The target was a Big-1 domain-containing protein from Polyangium, possibly a single domain of it: MRSFLVYTLGFCLIPLAACSSGEVACTLIATVSVTVEVVDGTGAPVTDADLTYTVNGGPSKPCEQVFENSYDCGTEEAGDFVITANRDASTKTASVTVTADECHVIGQTLTMTID

The starting antibody Fv, with heavy (HC) and light (LC) chains each numbered sequentially, was: VH: EVQLQESGPSLVKPSQTLSLTCSVTGDSVTSGLWSWIRKFPGNKLEYMGYISLRGGTYYHPSLKSRISITRDTSKNQHYLQLSSVTTEDTATYYCANKGGWYWGEGTLVTVSA VL: DIVLTQSPATLSVTPGDSVSLSCRASQSVSRYLHWYQQKSHESPRLLIKYASTLFSGIPSRFSGSGSGTDFTLSINSVETEDFGMYFCQQLHSPPATFGGGTKLEIK

Here is the predicted structure of the unmutated complex.
Amino acid sequence: MRSFLVYTLGFCLIPLAACSSGEVACTLIATVSVTVEVVDGTGAPVTDADLTYTVNGGPSKPCEQVFENSYDCGTEEAGDFVITANRDASTKTASVTVTADECHVIGQTLTMTID
Amino acid sequence: EVQLQESGPSLVKPSQTLSLTCSVTGDSVTSGLWSWIRKFPGNKLEYMGYISLRGGTYYHPSLKSRISITRDTSKNQHYLQLSSVTTEDTATYYCANKGGWYWGEGTLVTVSA
Amino acid sequence: DIVLTQSPATLSVTPGDSVSLSCRASQSVSRYLHWYQQKSHESPRLLIKYASTLFSGIPSRFSGSGSGTDFTLSINSVETEDFGMYFCQQLHSPPATFGGGTKLEIK
């Protein structure tokens, strides 16, 4: 009797962390992993930078420039991100860890400064 | 580039379970959202549901009692099961990532006696 | 459920014409609206995500605008490969829903 009360939250044997009856109310919108705003030393928007990212030391992928100086770096990818911004001869990097809940990544926002 | 390919039977009898496989290349099923969408005769599209990067699922409320979306990360595949089918389930079935960013080629499934 | 109403149902044009397709939502979907193209015997293809963001690899003659309830897909100078069906999809509120489509056909 008491053992059933301990396990009534999940009747899942394999695996316990993935115990779901299909009742999870996840949202429909794919979540951006890292949103990056790019500015110069005065805080003015920089729209001509090239941004790339890696996850967990993997292959370099381009970030998507979605609006002026705003970039989406990865979508629903979790792990250790390294963002590289290139503008003419200047290069800057930033790092952030992206985690996930049961449904989506927990999106991160960065501001990167590059002259 | 991510590519998706549906496979499974093209004919299923009423009351049976429709089972489809989506094979994914160019990305991992442990990254992103992996969706099933169907197109009925007459060009009506229905978003059926998805499985997330961590195995969480979302199902269309009208399908919730009959649908299961699962995955096998070692094969880089995800699956649709739709039980108790009727002729109303005749459609072209597509798998897609991120709710519709990239789509498979689609597979026509006819439910007929 | 959020109903997406697309108009017109059919649009007959000559290559080179510029056109606008409408998608109207029964309630606000903010900017969470995507546009798809589906040509005969092909899978749907994402054109515009989040109302106005051109998807990777899509020609710049396609553009999207709007927010809330009224959305427009514009094609500047229609090319022969553009004929087919166009669908909008909202992802703001479950269940995700699609519009009924607009058929773009040669005059």

All structures and outcomes were computed, and no binding was measured.

The first mutant combined HC L33F, R54I and G56R in the heavy-chain CDRs. L33 had packed against target A30, E76 and H104, R54 had lain along target A100 to E102 and hydrogen-bonded to the A100 backbone, and G56 had shared a backbone hydrogen bond with target E102. The mutant ranked level with the baseline, which was kept. In a shifted pose, F33 reached target L28, while I54 and R56 only packed against E102. New packing may have offset the lost hydrogen bonds.

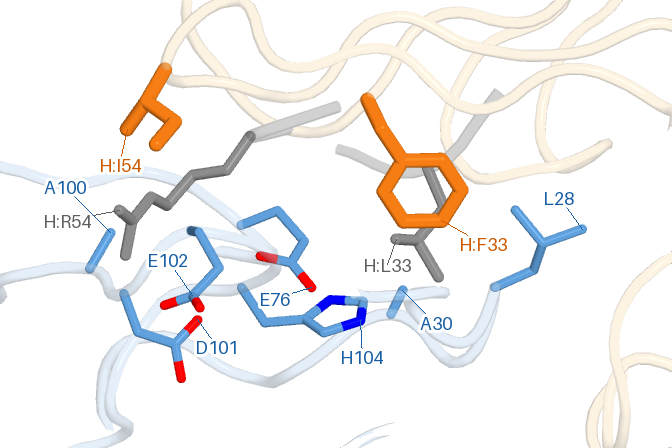
HC L33F and R54I near target L28, E76 and E102, with old side chains gray, new ones orange and target residues blue. Each close-up shows one of several predicted models, with close polar atoms joined by dashes; the text goes by what most predictions agree on, which may be fewer bonds.

HC R54K replaced the CDR-H2 arginine bonded to the target A100 backbone. The calculation was indifferent, and the baseline stayed. Lysine lost that bond but still covered target A100, D101 and E102, suggesting that either long, basic side chain suited this acidic loop.

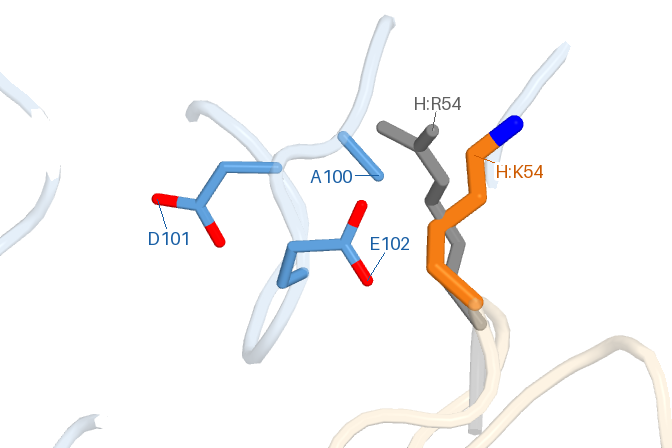
HC R54K beside target A100, D101 and E102.

HC S31T, S52R and Y59F were tested together. S31 had grazed target E76 and E77, S52 had bonded to the target E102 backbone and packed against C103, and Y59 had no persistent contact. The mutant ranked worse and was dropped. Its pose was uncertain, although arginine may have been too large for the serine's place.

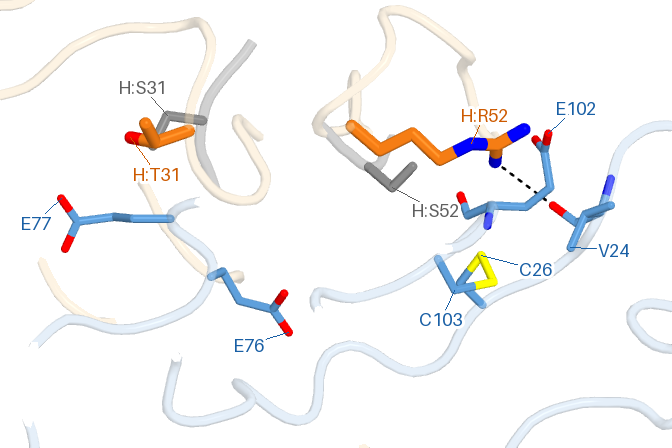
HC S52R and S31T with target E76, E77, E102 and C103.

HC L33P, S52T and K98G altered the leucine against target A30, E76 and H104, the serine bonded to target E102, and the CDR-H3 lysine resting on target T75. The set was strongly disfavored by the calculation and discarded. No reliable pose emerged, but proline could have distorted CDR-H1 while glycine removed the lysine's packing.

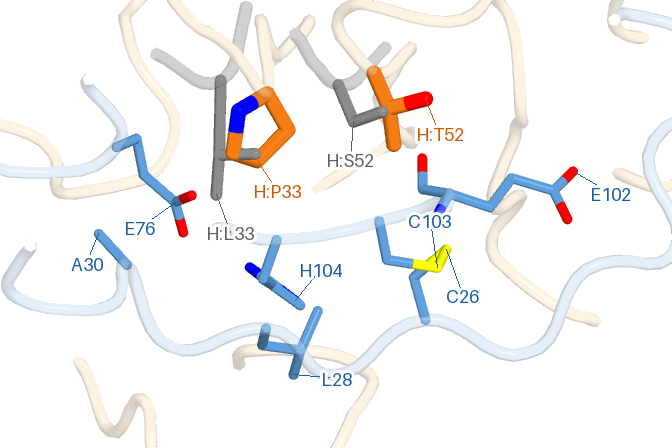
HC L33P and S52T, overlaid on the earlier pose, near target A30, E76, E102 and H104.

HC L33S was paired with LC P95L, changing the same leucine and a CDR-L3 proline that only brushed target L28. The pair was predicted to destabilize the complex and was not retained. The geometry was unresolved, though a small, polar serine would plausibly supply less packing than leucine.

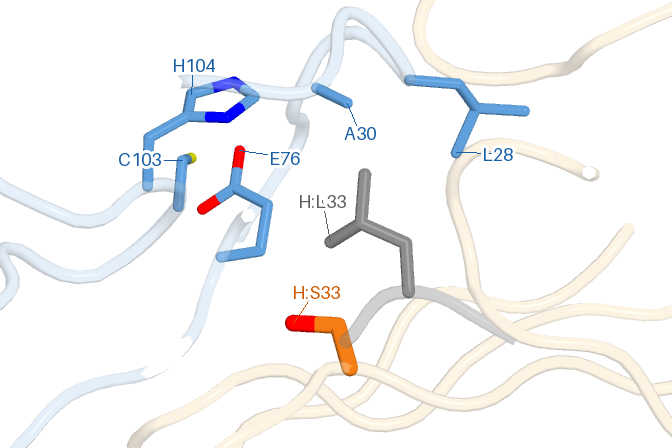
HC L33S near target A30, E76 and H104.

HC Y50G accompanied HC K98R. Y50 had stretched along target C26, T27 and L28, hydrogen-bonding to the T27 backbone and to H104, and K98 had touched target T75. This mutant ranked below the baseline and was rejected. It could not be placed with confidence. Losing the tyrosine's ring and hydroxyl was a likely, but not isolated, cause.

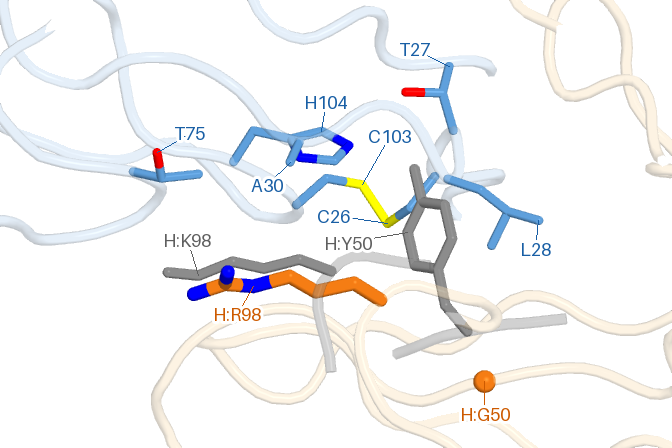
HC K98R and Y50G with target C26, T27, L28 and T75.

HC L33M changed only the CDR-H1 leucine contacting target A30, E76 and H104. It ranked better and became the baseline. Methionine kept A30 and E76 and exchanged H104 for L28 and I29, while LC Y50 also gained target I29. The flexible, unbranched side chain probably fitted this hydrophobic stretch more closely.

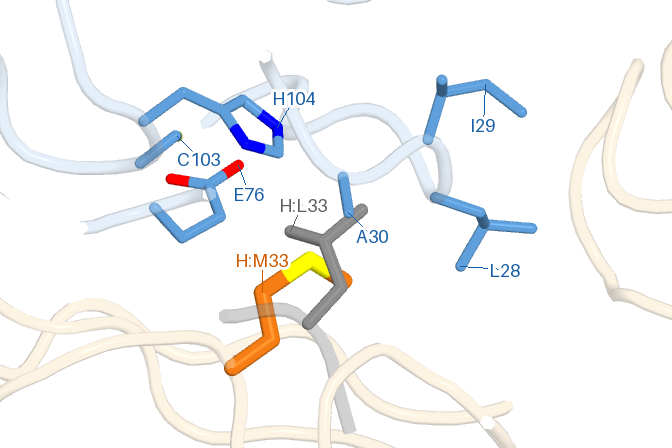
HC L33M near target L28, I29, A30 and E76.

The next mutant carried HC M33L, S52N and R54K. M33 had covered target L28 to A30 and E76, while S52 and R54 had bonded to the backbones of target E102 and A100, respectively. The calculation disfavored it, so the methionine baseline remained. L33 retained only L28, N52 kept its bond but lost C103, and K54 lost its bond. Because R54K alone had been neutral, thinner packing at HC 33 and 52 seemed the likelier cause.

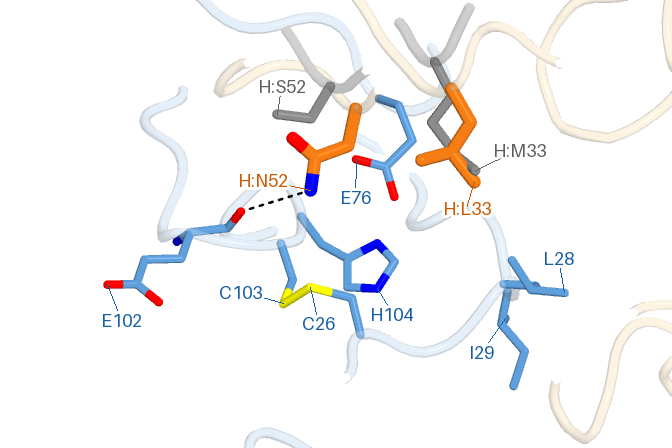
HC M33L and S52N with target L28, I29, E102 and C103.

HC G32K and L53V replaced a glycine that shared a backbone hydrogen bond with target E76 and a leucine that touched target A100. The mutant ranked far worse and was set aside. No dependable pose was obtained. Despite the acidic residues nearby, lysine may have crowded a close backbone approach.

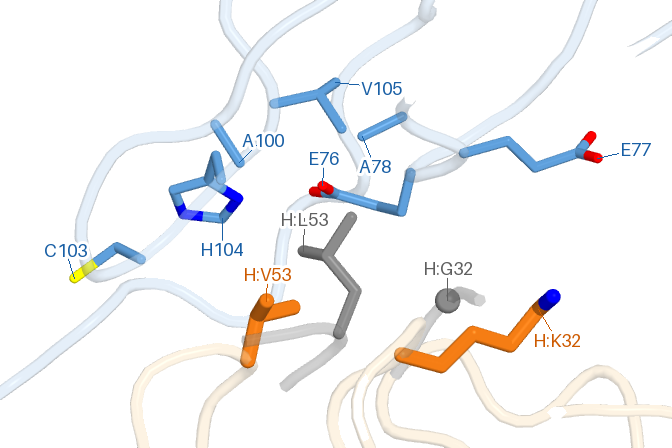
HC L53V and G32K near target E76, E77 and A100.

HC M33L and R54K were then combined with HC G100F. M33 had packed on target L28 to A30 and E76, and R54 on target A100 and E102, whereas G100 in CDR-H3 had no regular partner. The combination was predicted to stabilize the complex and was adopted. F100 packed against target L28, and the pose shifted: HC S31 bonded to the target T75 and E76 backbones, HC G32 lost its bond, and HC Y50 switched its backbone bond from target T27 to C26. This sequence differed from the neutral R54K mutant only by G100F, which pointed to the phenylalanine, probably through burial of L28.

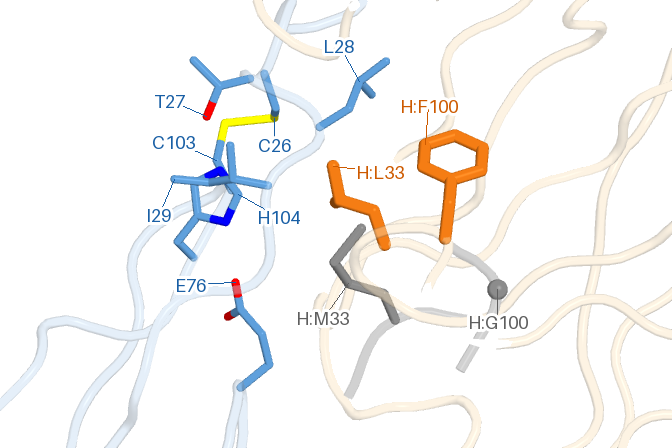
HC M33L and G100F near target L28, I29 and H104.

HC T30K, HC Y50H and LC L91F followed. T30 had no lasting contact, Y50 had bonded to the target V24 and C26 backbones and packed on C26 and L28, and L91 had met target L28 through packing and a backbone bond. The calculation strongly disfavored the mutant, and it was dropped. Its placement was unreliable, but histidine may have lacked the tyrosine's reach, or phenylalanine may have crowded L28.

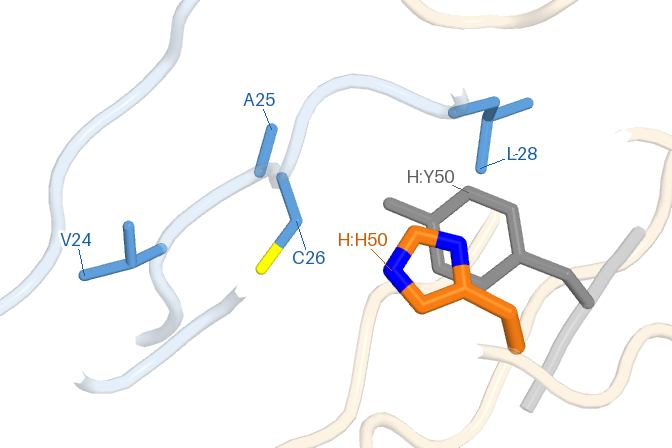
HC Y50H beside target V24, C26 and L28.

HC K54R, HC F100G and LC P95I changed the lysine along target A100 to E102, the phenylalanine on target L28, and a proline now without a steady contact. The mutant ranked much worse, leaving the baseline in place. R54 kept the A100 backbone bond, but neither G100 nor I95 engaged the target, and LC L91 lost its bond to L28 and LC P94 its packing there. Uncovering L28 probably contributed most.

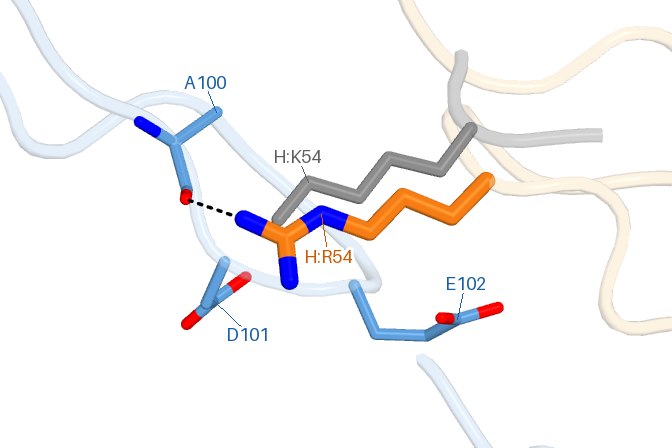
HC K54R beside target A100, D101 and E102.

HC L33G removed the side chain then lying against target L28 and H104. It was predicted to destabilize the complex severely and was discarded. Although no trustworthy pose resulted, this single substitution suggested a need for bulk here, with glycine leaving a cavity or loosening the loop.

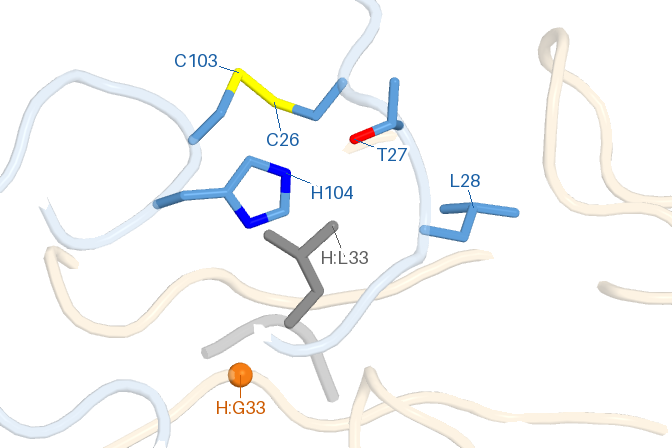
HC L33G, overlaid on the earlier pose, near target L28 and H104.

HC L33N, HC G99D and LC Y32L involved the same leucine, a glycine skimming target L28 to A30, and a CDR-L1 tyrosine on target I29. The mutant fell far below the baseline in rank and was rejected. Its contacts could not be assigned, but polar and charged groups would be costly to bury against this nonpolar stretch.

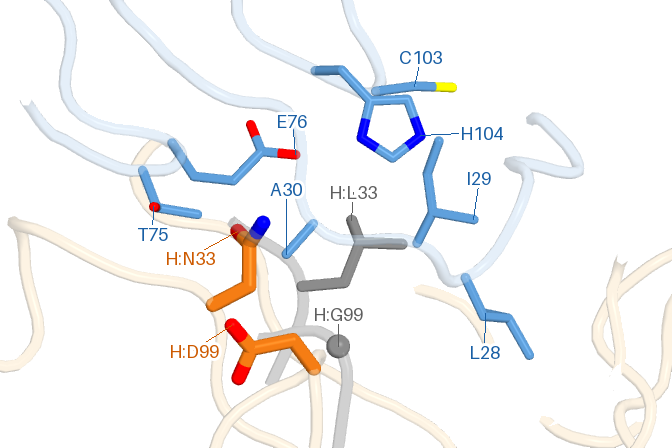
HC L33N and G99D, overlaid on the earlier pose, near target L28, I29 and A30.

HC K54P and Y58I replaced the lysine bonded to the target A100 backbone and a tyrosine with no consistent contact in this baseline. The pair was heavily disfavored by the calculation and not kept. The pose was indeterminate. Since isoleucine at HC 54 had appeared in a neutral mutant, proline's backbone constraint was a more plausible culprit than lost charge.

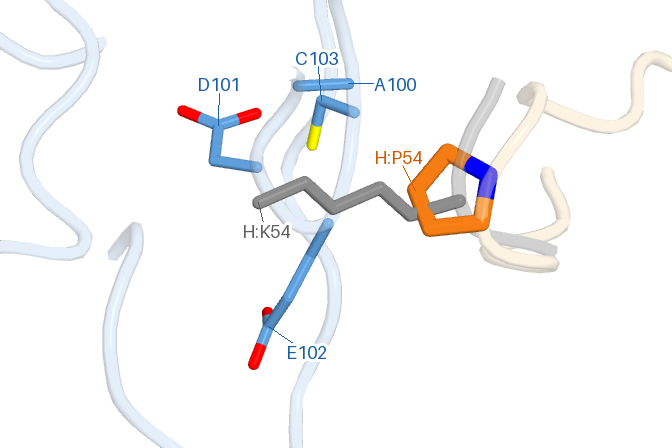
HC K54P near target A100, D101 and E102.

HC L53V was paired with LC P95I. L53 had packed against target A100 and H104, while P95 had no stable partner. The mutant ranked better and became the baseline. V53 formed a backbone hydrogen bond with target E102 and packed on E102 and C103, and HC L33 gained target C26 and C103, although HC K54 left A100. The shorter valine may have let CDR-H2 settle closer. I95 still made no steady contact, and its share was unknown. Both substitutions had appeared in disfavored mutants, suggesting that context mattered.

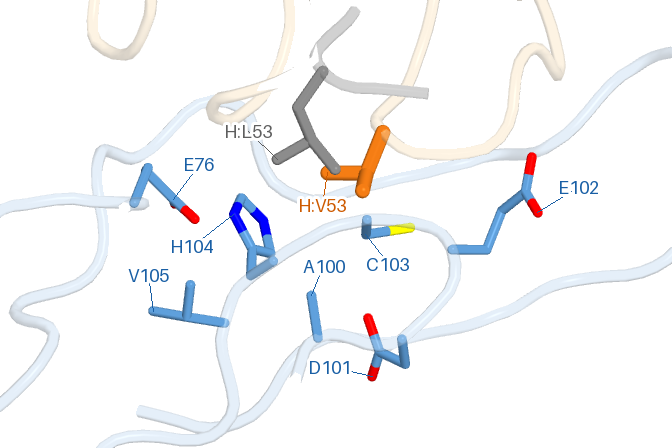
HC L53V near target A100, E102, C103 and H104.

HC F100M, LC Y50R and LC A96Q altered the phenylalanine on target L28, a CDR-L2 tyrosine that packed on target I29 and bonded to the A30 backbone, and an alanine at the edge of L28. The set was predicted to destabilize the complex and was dropped. M100 only grazed L28, R50 kept I29 but lost the hydrogen bond, and Q96 had no steady contact. Losing both aromatic rings probably loosened the fit.

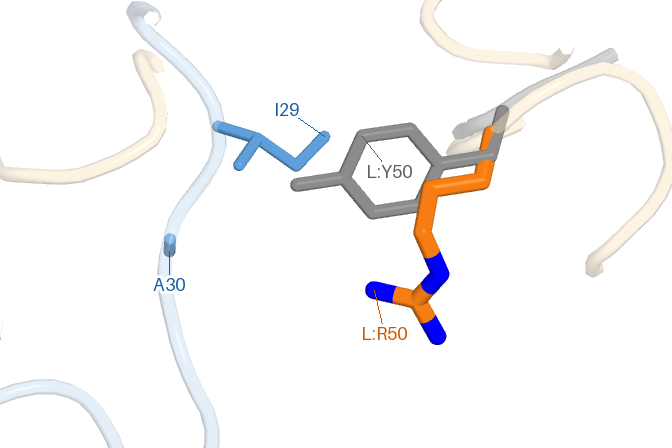
LC Y50R beside target I29 and A30.

The best design carried HC L53V, R54K and G100F with LC P95I, ranked far better than the start, and had a confidently predicted interface: VH: EVQLQESGPSLVKPSQTLSLTCSVTGDSVTSGLWSWIRKFPGNKLEYMGYISVKGGTYYHPSLKSRISITRDTSKNQHYLQLSSVTTEDTATYYCANKGFWYWGEGTLVTVSA VL: DIVLTQSPATLSVTPGDSVSLSCRASQSVSRYLHWYQQKSHESPRLLIKYASTLFSGIPSRFSGSGSGTDFTLSINSVETEDFGMYFCQQLHSPIATFGGGTKLEIK

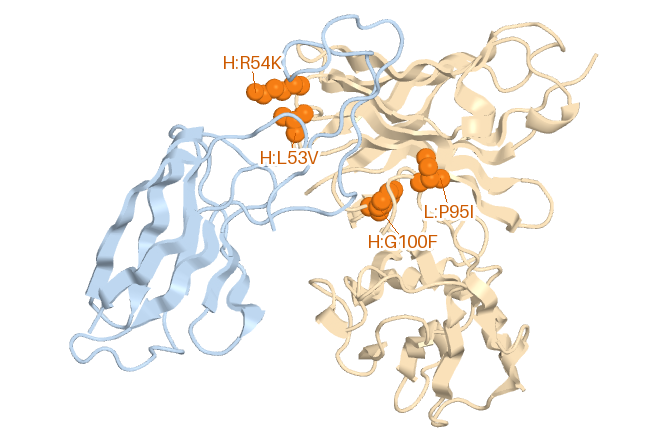
The final complex, with the target pale blue, the binder pale orange and side chains differing from the start as orange spheres.

Overall, the predictions favored hydrophobic cover for target C26 to A30, especially L28: phenylalanine at HC 100, leucine or methionine at HC 33, leucine at LC 91, and tyrosines at HC 50, LC 32 and LC 50. Along target D101 to C103, they favored compact HC S52 and V53 bonding to the backbone, with lysine or arginine at HC 54. HC S31, K98 and W101 covered target T75 and E76, and HC K64 formed a salt bridge with target E23. The calculation disfavored glycine at HC 33 and, though only in combinations, polar residues there, proline at HC 33 or 54, replacement of HC Y50, and larger side chains at HC 32, 52 or 99.